Designing a nanobody against RecX

The target is the regulatory protein RecX from Pasteurellaceae.

Target sequence: MGFLDGLGKLAGAAMNEIKEAGERSKVYKQEMLDKSDYELARIFKRDNSLSPIRAGAALQELKSRGYNQDEIKEMVRNA

Starting nanobody, numbered sequentially along the chain: QVQLQESGGGLVQPGGSLRLSCAASGTLLSTNTVGWYRQAPGKERELVASITSRGRIKYAESVEGRFTISRDNVKNTLYLQMNSLKPEDTAMYYCRDTTTGSWGQGTQVTVSS

Computed backbone of the complex, before any changes:
């Protein structure tokens, strides 16, 4: 495999990984829609270090429902 | 048991208005975060408007200035006033108590000539 062919394969693999990460983010976003506020707070609290993309989706769903940062912090503390 | 019952949907011409109602039992809308969601054919269900437990209101950008969410705490009823309706607003509309995760069964809104 030539040097230029190797660079093309690496670039292609990086683009596939970006696409797959975007697809995982969509799946988490759809999952979070059906969760209650209680469940979202628990997901964020438990997953923020182990699954940051999933925890981030839970946080974004709470924000989209109208909660501000202080309200979310309190919800997470109580979860 | 939380129960949410929507009404007020129907067929309307572009530019028209509708008012949706959601009567709630087994939960207090005044203490929970509640809202309206919609799902158009071939699309994902999306938030239209919400009122948080502390009274903060948020609208989807596509409806801001045209739709108004409100609640009547005496009747325990949530409303959505929809003005200047567009064909793109055609969807099944759902009332939801997001605090508990409960959904209503939906009411159809169709905006067509």
């Amino acid at each position: 495999m030539g040097f230029l062919d190797g660079l093309g394969k690496l670039a292609g693999a990086a683009m596939n990984e970006i696409k797959e990460a975007g697809e995982r983010s969509k799946v988490y976003k759809q999952e979070m829609l059906d969760k209650s506020d209680y469940e979202l707070a628990r997901i964020f609290k438990r997953d923020n270090s182990l699954s940051p993309i999933r925890a981030g989706a839970a946080l974004q769903e709470l924000k989209s429902r109208g909660y501000n940062q202080d309200e979310i912090k309190e919800m997470v503390r109580n979860a | 048991q939380v129960q949410l019952q929507e009404s007020g949907g129907g067929l309307v011409q572009p530019g028209g208005s509708l008012r949706l109602s959601c009567a709630a039992s087994g939960t207090l809308l005044s203490t929970n975060t509640v809202g309206w969601y919609r799902q158009a054919p071939g699309k994902e269900r999306e938030l239209v408007a919400s009122i948080t437990s502390r009274g903060r209101i948020k609208y989807a950008e596509s409806v801001e200035g045209r739709f108004t969410i409100s609640r009547d705490n005496v009747k325990n009823t949530l409303y959505l006033q929809m003005n200047s309706l567009k064909p793109e607003d055609t969807a099944m509309y759902y009332c939801r108590d997001t605090t508990t995760g409960s959904w209503g069964q939906g009411t159809q809104v169709t905006v067509s000539s």

All structures here are computer models, and every effect on binding is predicted from them rather than measured.

The first mutant, T52K in CDR2, leaves computed binding about the same. The binder's T52 lies against the target's loop residues G66 and Y67. Lysine keeps that packing and adds a hydrogen bond to the G66 backbone. Elsewhere, contacts with target K29 and D34 appear while framework contacts with target Q30 and L33 disappear, so gains and losses may cancel. The starting sequence remains the working design.

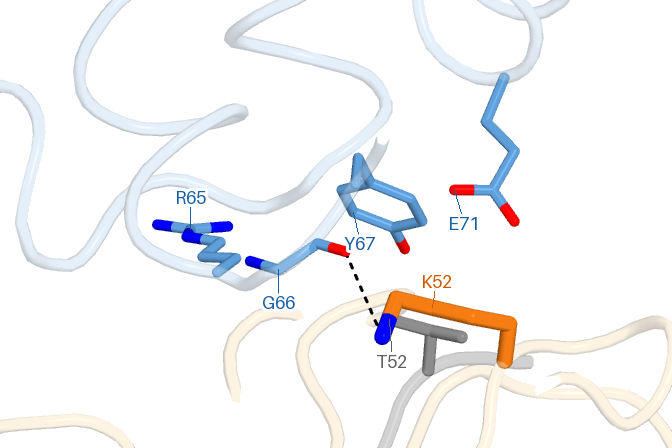
T52K beside target R65, G66, Y67 and E71, with the old side chain in gray, the new one in orange and target residues in blue. Dashes in these pictures mark polar contacts in a single prediction; some don't hold up in repeat predictions, and the text doesn't count them.

With S50T in CDR2 and R96H in CDR3, computed binding goes down. Threonine keeps the serine's hydrogen bond to the backbone of target R65 and adds packing there. Histidine, shorter than arginine, loses the hydrogen bonds to the backbone of target L33 and D34 and only grazes the surface. That loss plausibly outweighs any relief from moving a positive charge away from target R65, though the mutations are not separated. Neither is kept.

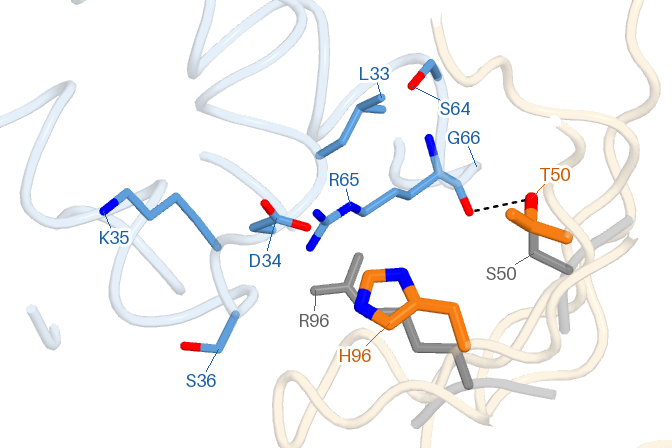
R96H and S50T with target L33, D34, S64 and R65.

Combining R54S and K58R in CDR2 makes no real difference to computed binding. R54 packs against target E71 and forms a salt bridge with target E74, whereas serine makes a hydrogen bond to E71. At binder position 58, arginine donates a hydrogen bond to the backbone of target K63, as lysine does. Polar contacts persist at both positions, which may explain the tolerance. The working design stays as it is.

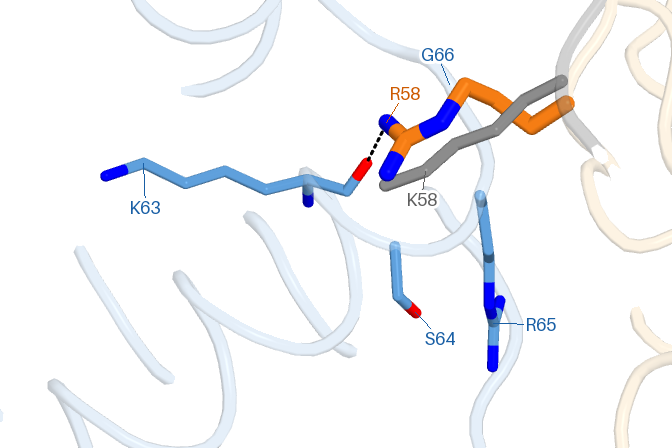
K58R near target K63, S64, R65 and G66.

Computed binding goes down when K58R is paired with R56E, also in CDR2. R56 rests on target N68 and forms a salt bridge with target E71. Glutamate reverses the charge and loses these contacts. The pose shifts: the binder's R58 now pairs with target E61 but sits near the like charge of target R65, and the binder's T33 leaves target Y67. Since K58R is tolerated in the previous mutant, the charge reversal is the likelier cause. The pair is dropped.

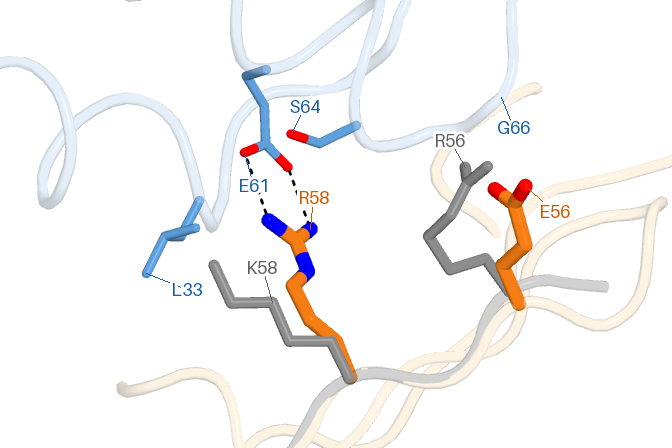
K58R and R56E with target L33, E61, S64 and G66, the old binder laid onto the new pose.

T99Y in CDR3 sends computed binding sharply down. T99 is hydrogen-bonded to the target's helical D37 through both its backbone and its side chain. The tyrosine mutant has no reliable pose, so its contacts cannot be read. A large ring probably cannot stand in for a small hydroxyl held this close to the target, and threonine stays.

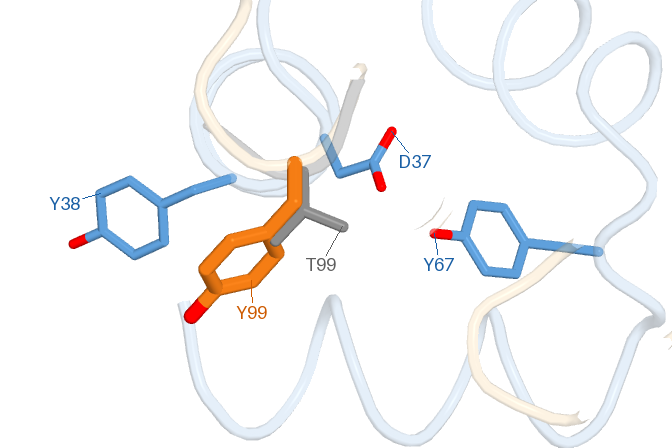
T99Y with target D37, Y38 and Y67.

For T52V, computed binding goes up. Valine has nearly the shape of threonine, with a methyl in place of the hydroxyl, and packs against the same target residues, G66 and Y67. The hydroxyl has no hydrogen bond to the target to lose, so a nonpolar group may suit this spot beside an aromatic ring better. The binder's K58 also gains a hydrogen bond to the backbone of target S64. This mutant becomes the working design.

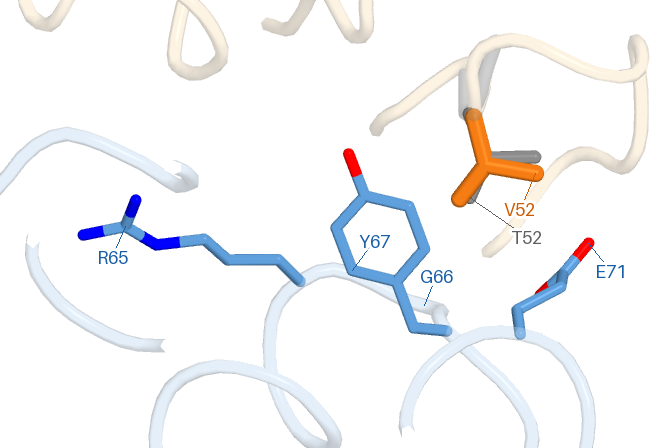
T52V beside target R65, G66, Y67 and E71.

V52E together with T99N brings computed binding far down. Glutamate puts a charge where valine packs on target G66 and Y67. Asparagine changes the geometry of a residue that bonds to target D37 and, in the working design, also leans on target Y38. No dependable pose emerges, and either mutation could be responsible. Both are discarded.

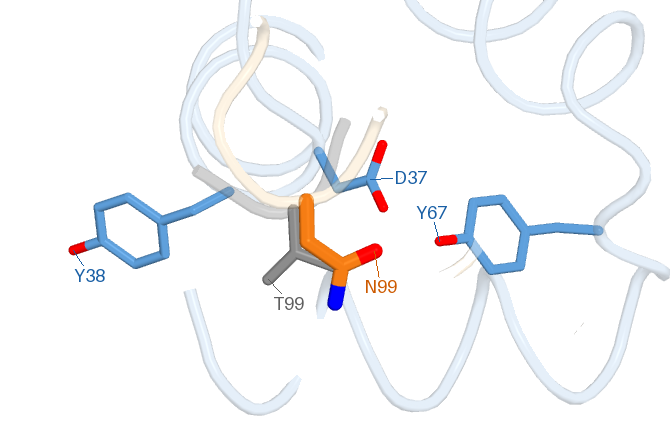
T99N with target D37, Y38 and Y67.

S50D with V52Q likewise takes computed binding a long way down. The S50 hydroxyl bonds to the backbone of target R65, and a charged aspartate cannot donate a hydrogen bond as serine can. Glutamine is longer and more polar than valine. The model cannot place this mutant with confidence, so these explanations remain untested, and the working design is unchanged.

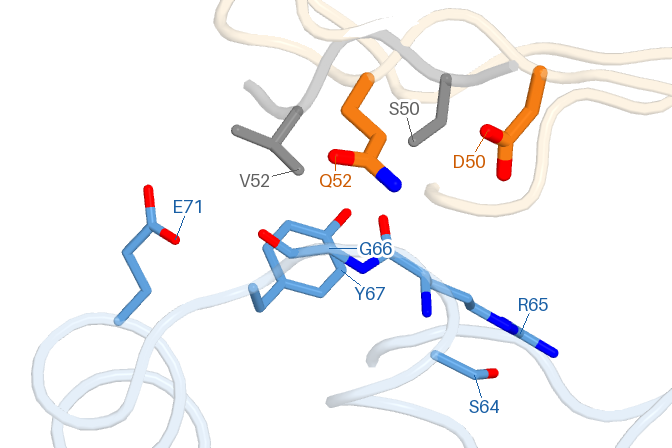
V52Q and S50D near target S64, R65, G66, Y67 and E71.

When R54I is joined by T98W in CDR3, computed binding goes steeply down. Isoleucine removes the charge facing target E71 and E74. T98 pairs backbone to backbone with target D37, bonds to it through the side chain too, and packs on target R65. Tryptophan may be too bulky for that arrangement, but the pose is uncertain and the effects cannot be divided. The mutant is set aside.

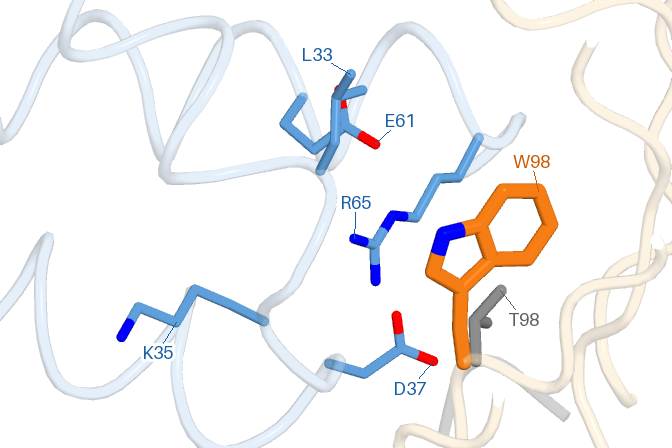
T98W among target L33, K35, D37, E61 and R65.

Computed binding holds about level with I57K in CDR2. Neither isoleucine nor lysine makes lasting contact with the target, which fits the lack of effect. The salt bridge from the binder's R54 to target E74 disappears at no apparent cost. The working design keeps isoleucine.

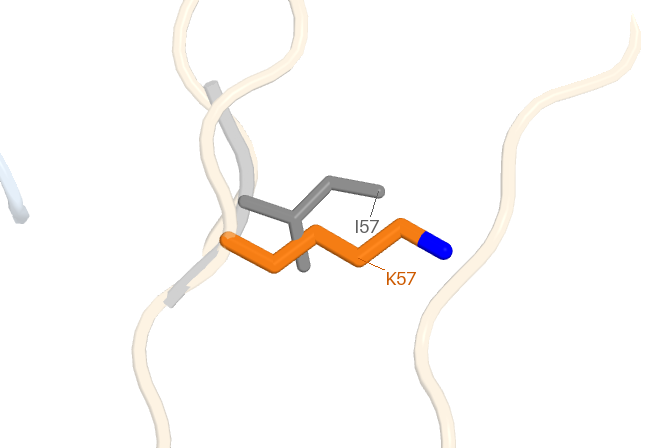
I57K, with no target residue close enough to be drawn.

R54K leaves computed binding essentially unchanged. Lysine keeps the positive charge but only brushes target E71, giving up the packing there and the salt bridge to target E74. These particular contacts therefore seem to contribute little. The mutation is not carried forward.

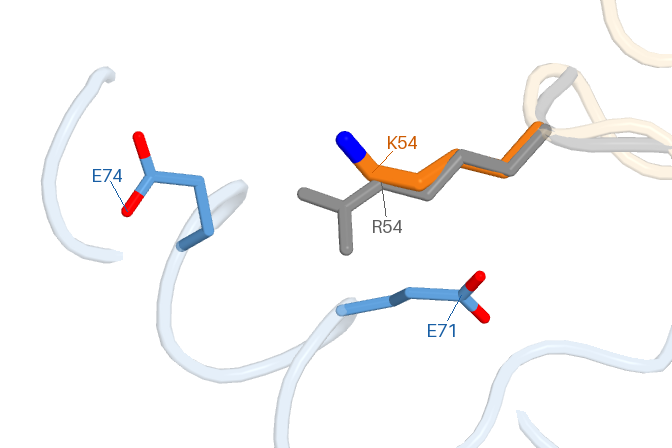
R54K near target E71 and E74.

With R54Y and T99L, computed binding goes down by a wide margin. Tyrosine still packs on target E71 but cannot form a salt bridge. Leucine keeps the backbone hydrogen bond to target D37, yet loses the side-chain bond and the packing on target Y38. Position 99 is a reasonable suspect given T99Y, although the tyrosine at 54 may share the cost. Neither mutation is adopted.

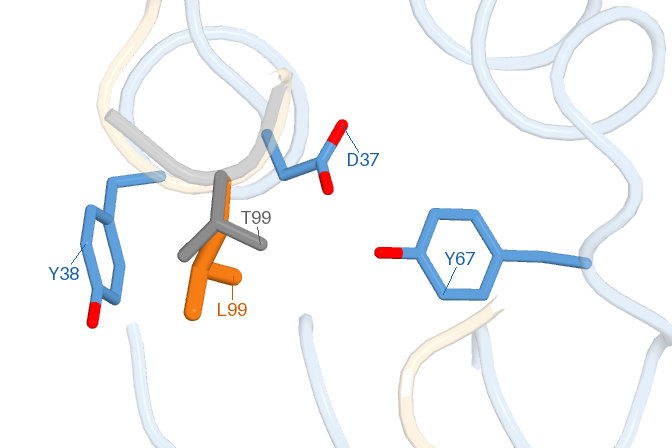
T99L with target D37, Y38 and Y67.

Making N32H in CDR1 along with I57K moves computed binding up. N32 has no steady contact with the target, while histidine lightly touches target Y38. K57 again stays clear of the interface. Because I57K alone changes little, the histidine probably supplies the gain, alone or in concert with the lysine, but so faint a contact does not explain it well. Both mutations join T52V in the working design.

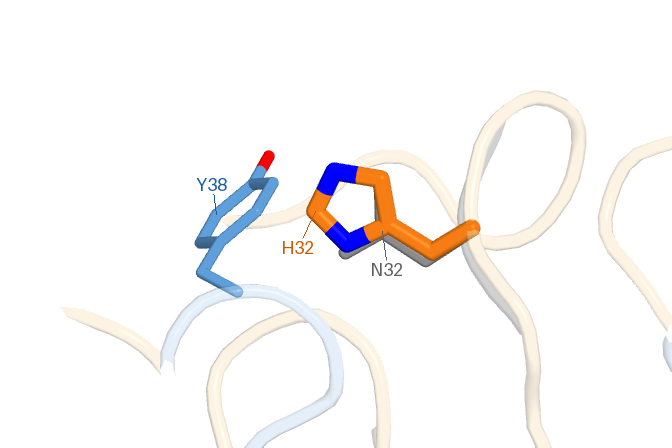
N32H beside target Y38.

R54Y with R56N drives computed binding far down. In the working design, both arginines form salt bridges with target E71, and R56 also bonds to the backbone of target G66 and packs on target N68. Tyrosine scarcely reaches E71, asparagine has no steady contact, and the binder's K58 loses its bond to target K63. New packing on target R65 does not make up for this. Removing both positive charges near the glutamate is a likely cause, and the arginines stay.

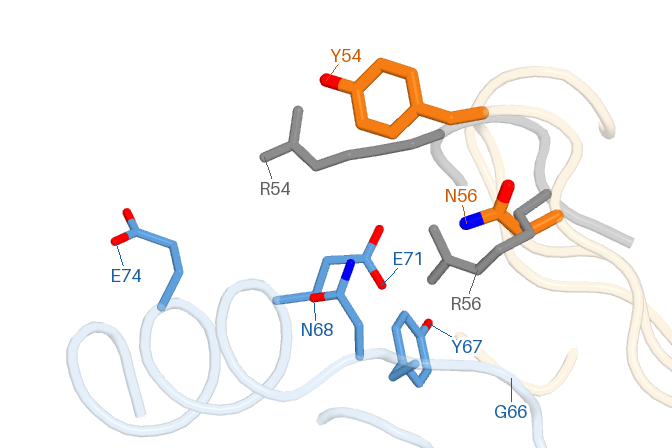
R56N and R54Y with target G66, Y67, N68, E71 and E74.

Computed binding also goes sharply down for R56G with R96P, and no trustworthy pose is found. Glycine has no side chain to reach target N68 or E71. Proline cannot replace the hydrogen bonds from R96 to the backbone of target L33 and D34, and it may distort CDR3. Either loss could account for the result, and neither mutation is retained.

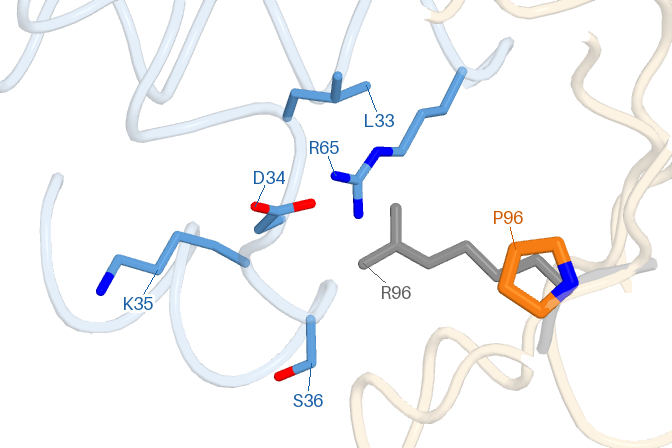
R96P with target L33, D34, K35, S36 and R65, the mutant laid onto the earlier design's pose.

T100I in CDR3 has little effect on computed binding. Threonine and isoleucine both just skim target S36 and Y38, so this side chain appears to do little at the interface. The binder's R96 stops packing on target D34 without an evident penalty. The working design keeps threonine.

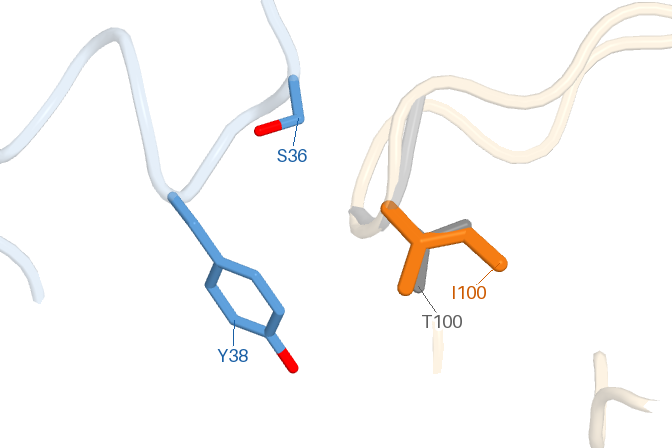
T100I near target S36 and Y38.

Under R54K and K58N, computed binding stays about where it is. Lysine at 54 again makes only glancing contact with target E71. Asparagine at 58 loses the bond to target K63 but keeps the one to the backbone of target S64 and still packs on target G66, suggesting that a charge is not essential here. The binder's T99 also loses its side-chain bond to target D37 and its packing on target Y38, so those contacts alone may not explain why replacing it is costly. The pair is not taken up.

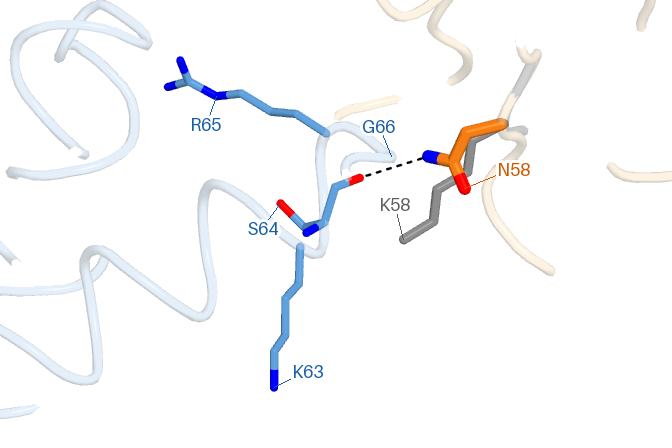
K58N near target K63, S64, R65 and G66.

T100P pushes computed binding far down. Proline still grazes target S36, but the light touch on target Y38 goes, as does the packing of the binder's R96 on target D34. T100I loses that same packing harmlessly, so the contacts do not account for the drop. More likely, proline restricts the CDR3 backbone next to T98 and T99, which hold target D37. Threonine is retained.

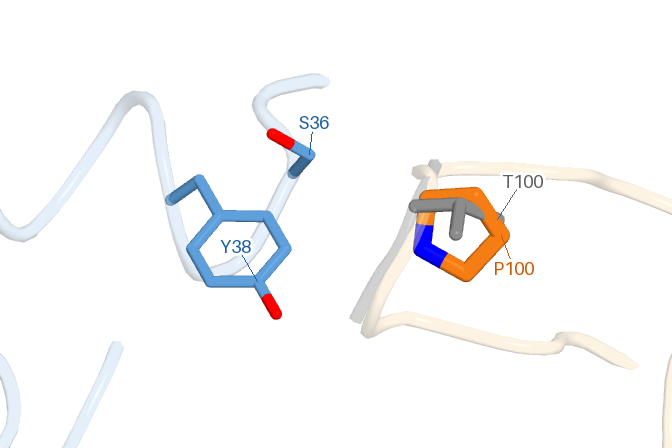
T100P near target S36 and Y38.

The best design overall carries N32H, T52V and I57K. Its computed binding is far above that of the starting nanobody, and its modelled interface is moderately confident.

Final sequence: QVQLQESGGGLVQPGGSLRLSCAASGTLLSTHTVGWYRQAPGKERELVASIVSRGRKKYAESVEGRFTISRDNVKNTLYLQMNSLKPEDTAMYYCRDTTTGSWGQGTQVTVSS

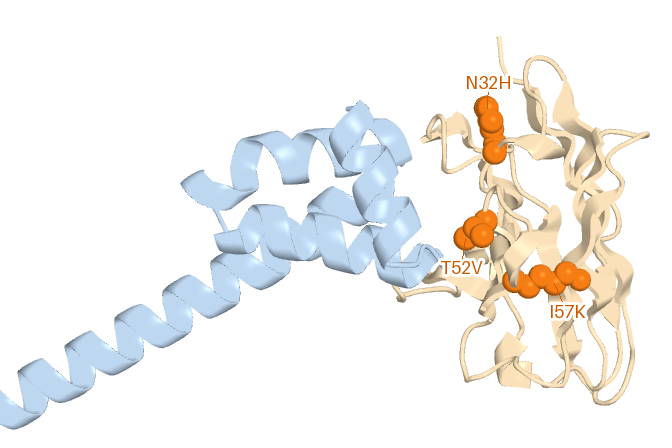
The whole final complex, with the target in pale blue, the binder in pale orange and the side chains that differ from the start as orange spheres.

The predictions favor a binder that holds two parts of RecX. Against target L33 to Y38, they favor arginine at binder position 96 to reach the backbone, and small, hydroxyl-bearing threonines at 98 and 99 to engage target D37. Histidine at 32, near target Y38, is favored in the company of K57.

Against target K63 to E71, they favor a small hydrogen-bond donor at binder position 50, a compact nonpolar valine at 52, and arginine at 56 facing target E71. The binder's T33 contacts target Y67, and its framework residues Y37 and E44 meet target L33 and Q30, though none of these positions is varied. Position 58 accepts several hydrogen-bond donors, and position 54 accepts lysine or, alongside K58R, serine.

The clearest things to avoid are a bulky ring at 99 and proline at 100. On the weaker evidence of paired mutations, the predictions also disfavor replacing R56 or R96, acidic residues at 50 or 52, large hydrophobic side chains at 54, and tryptophan at 98.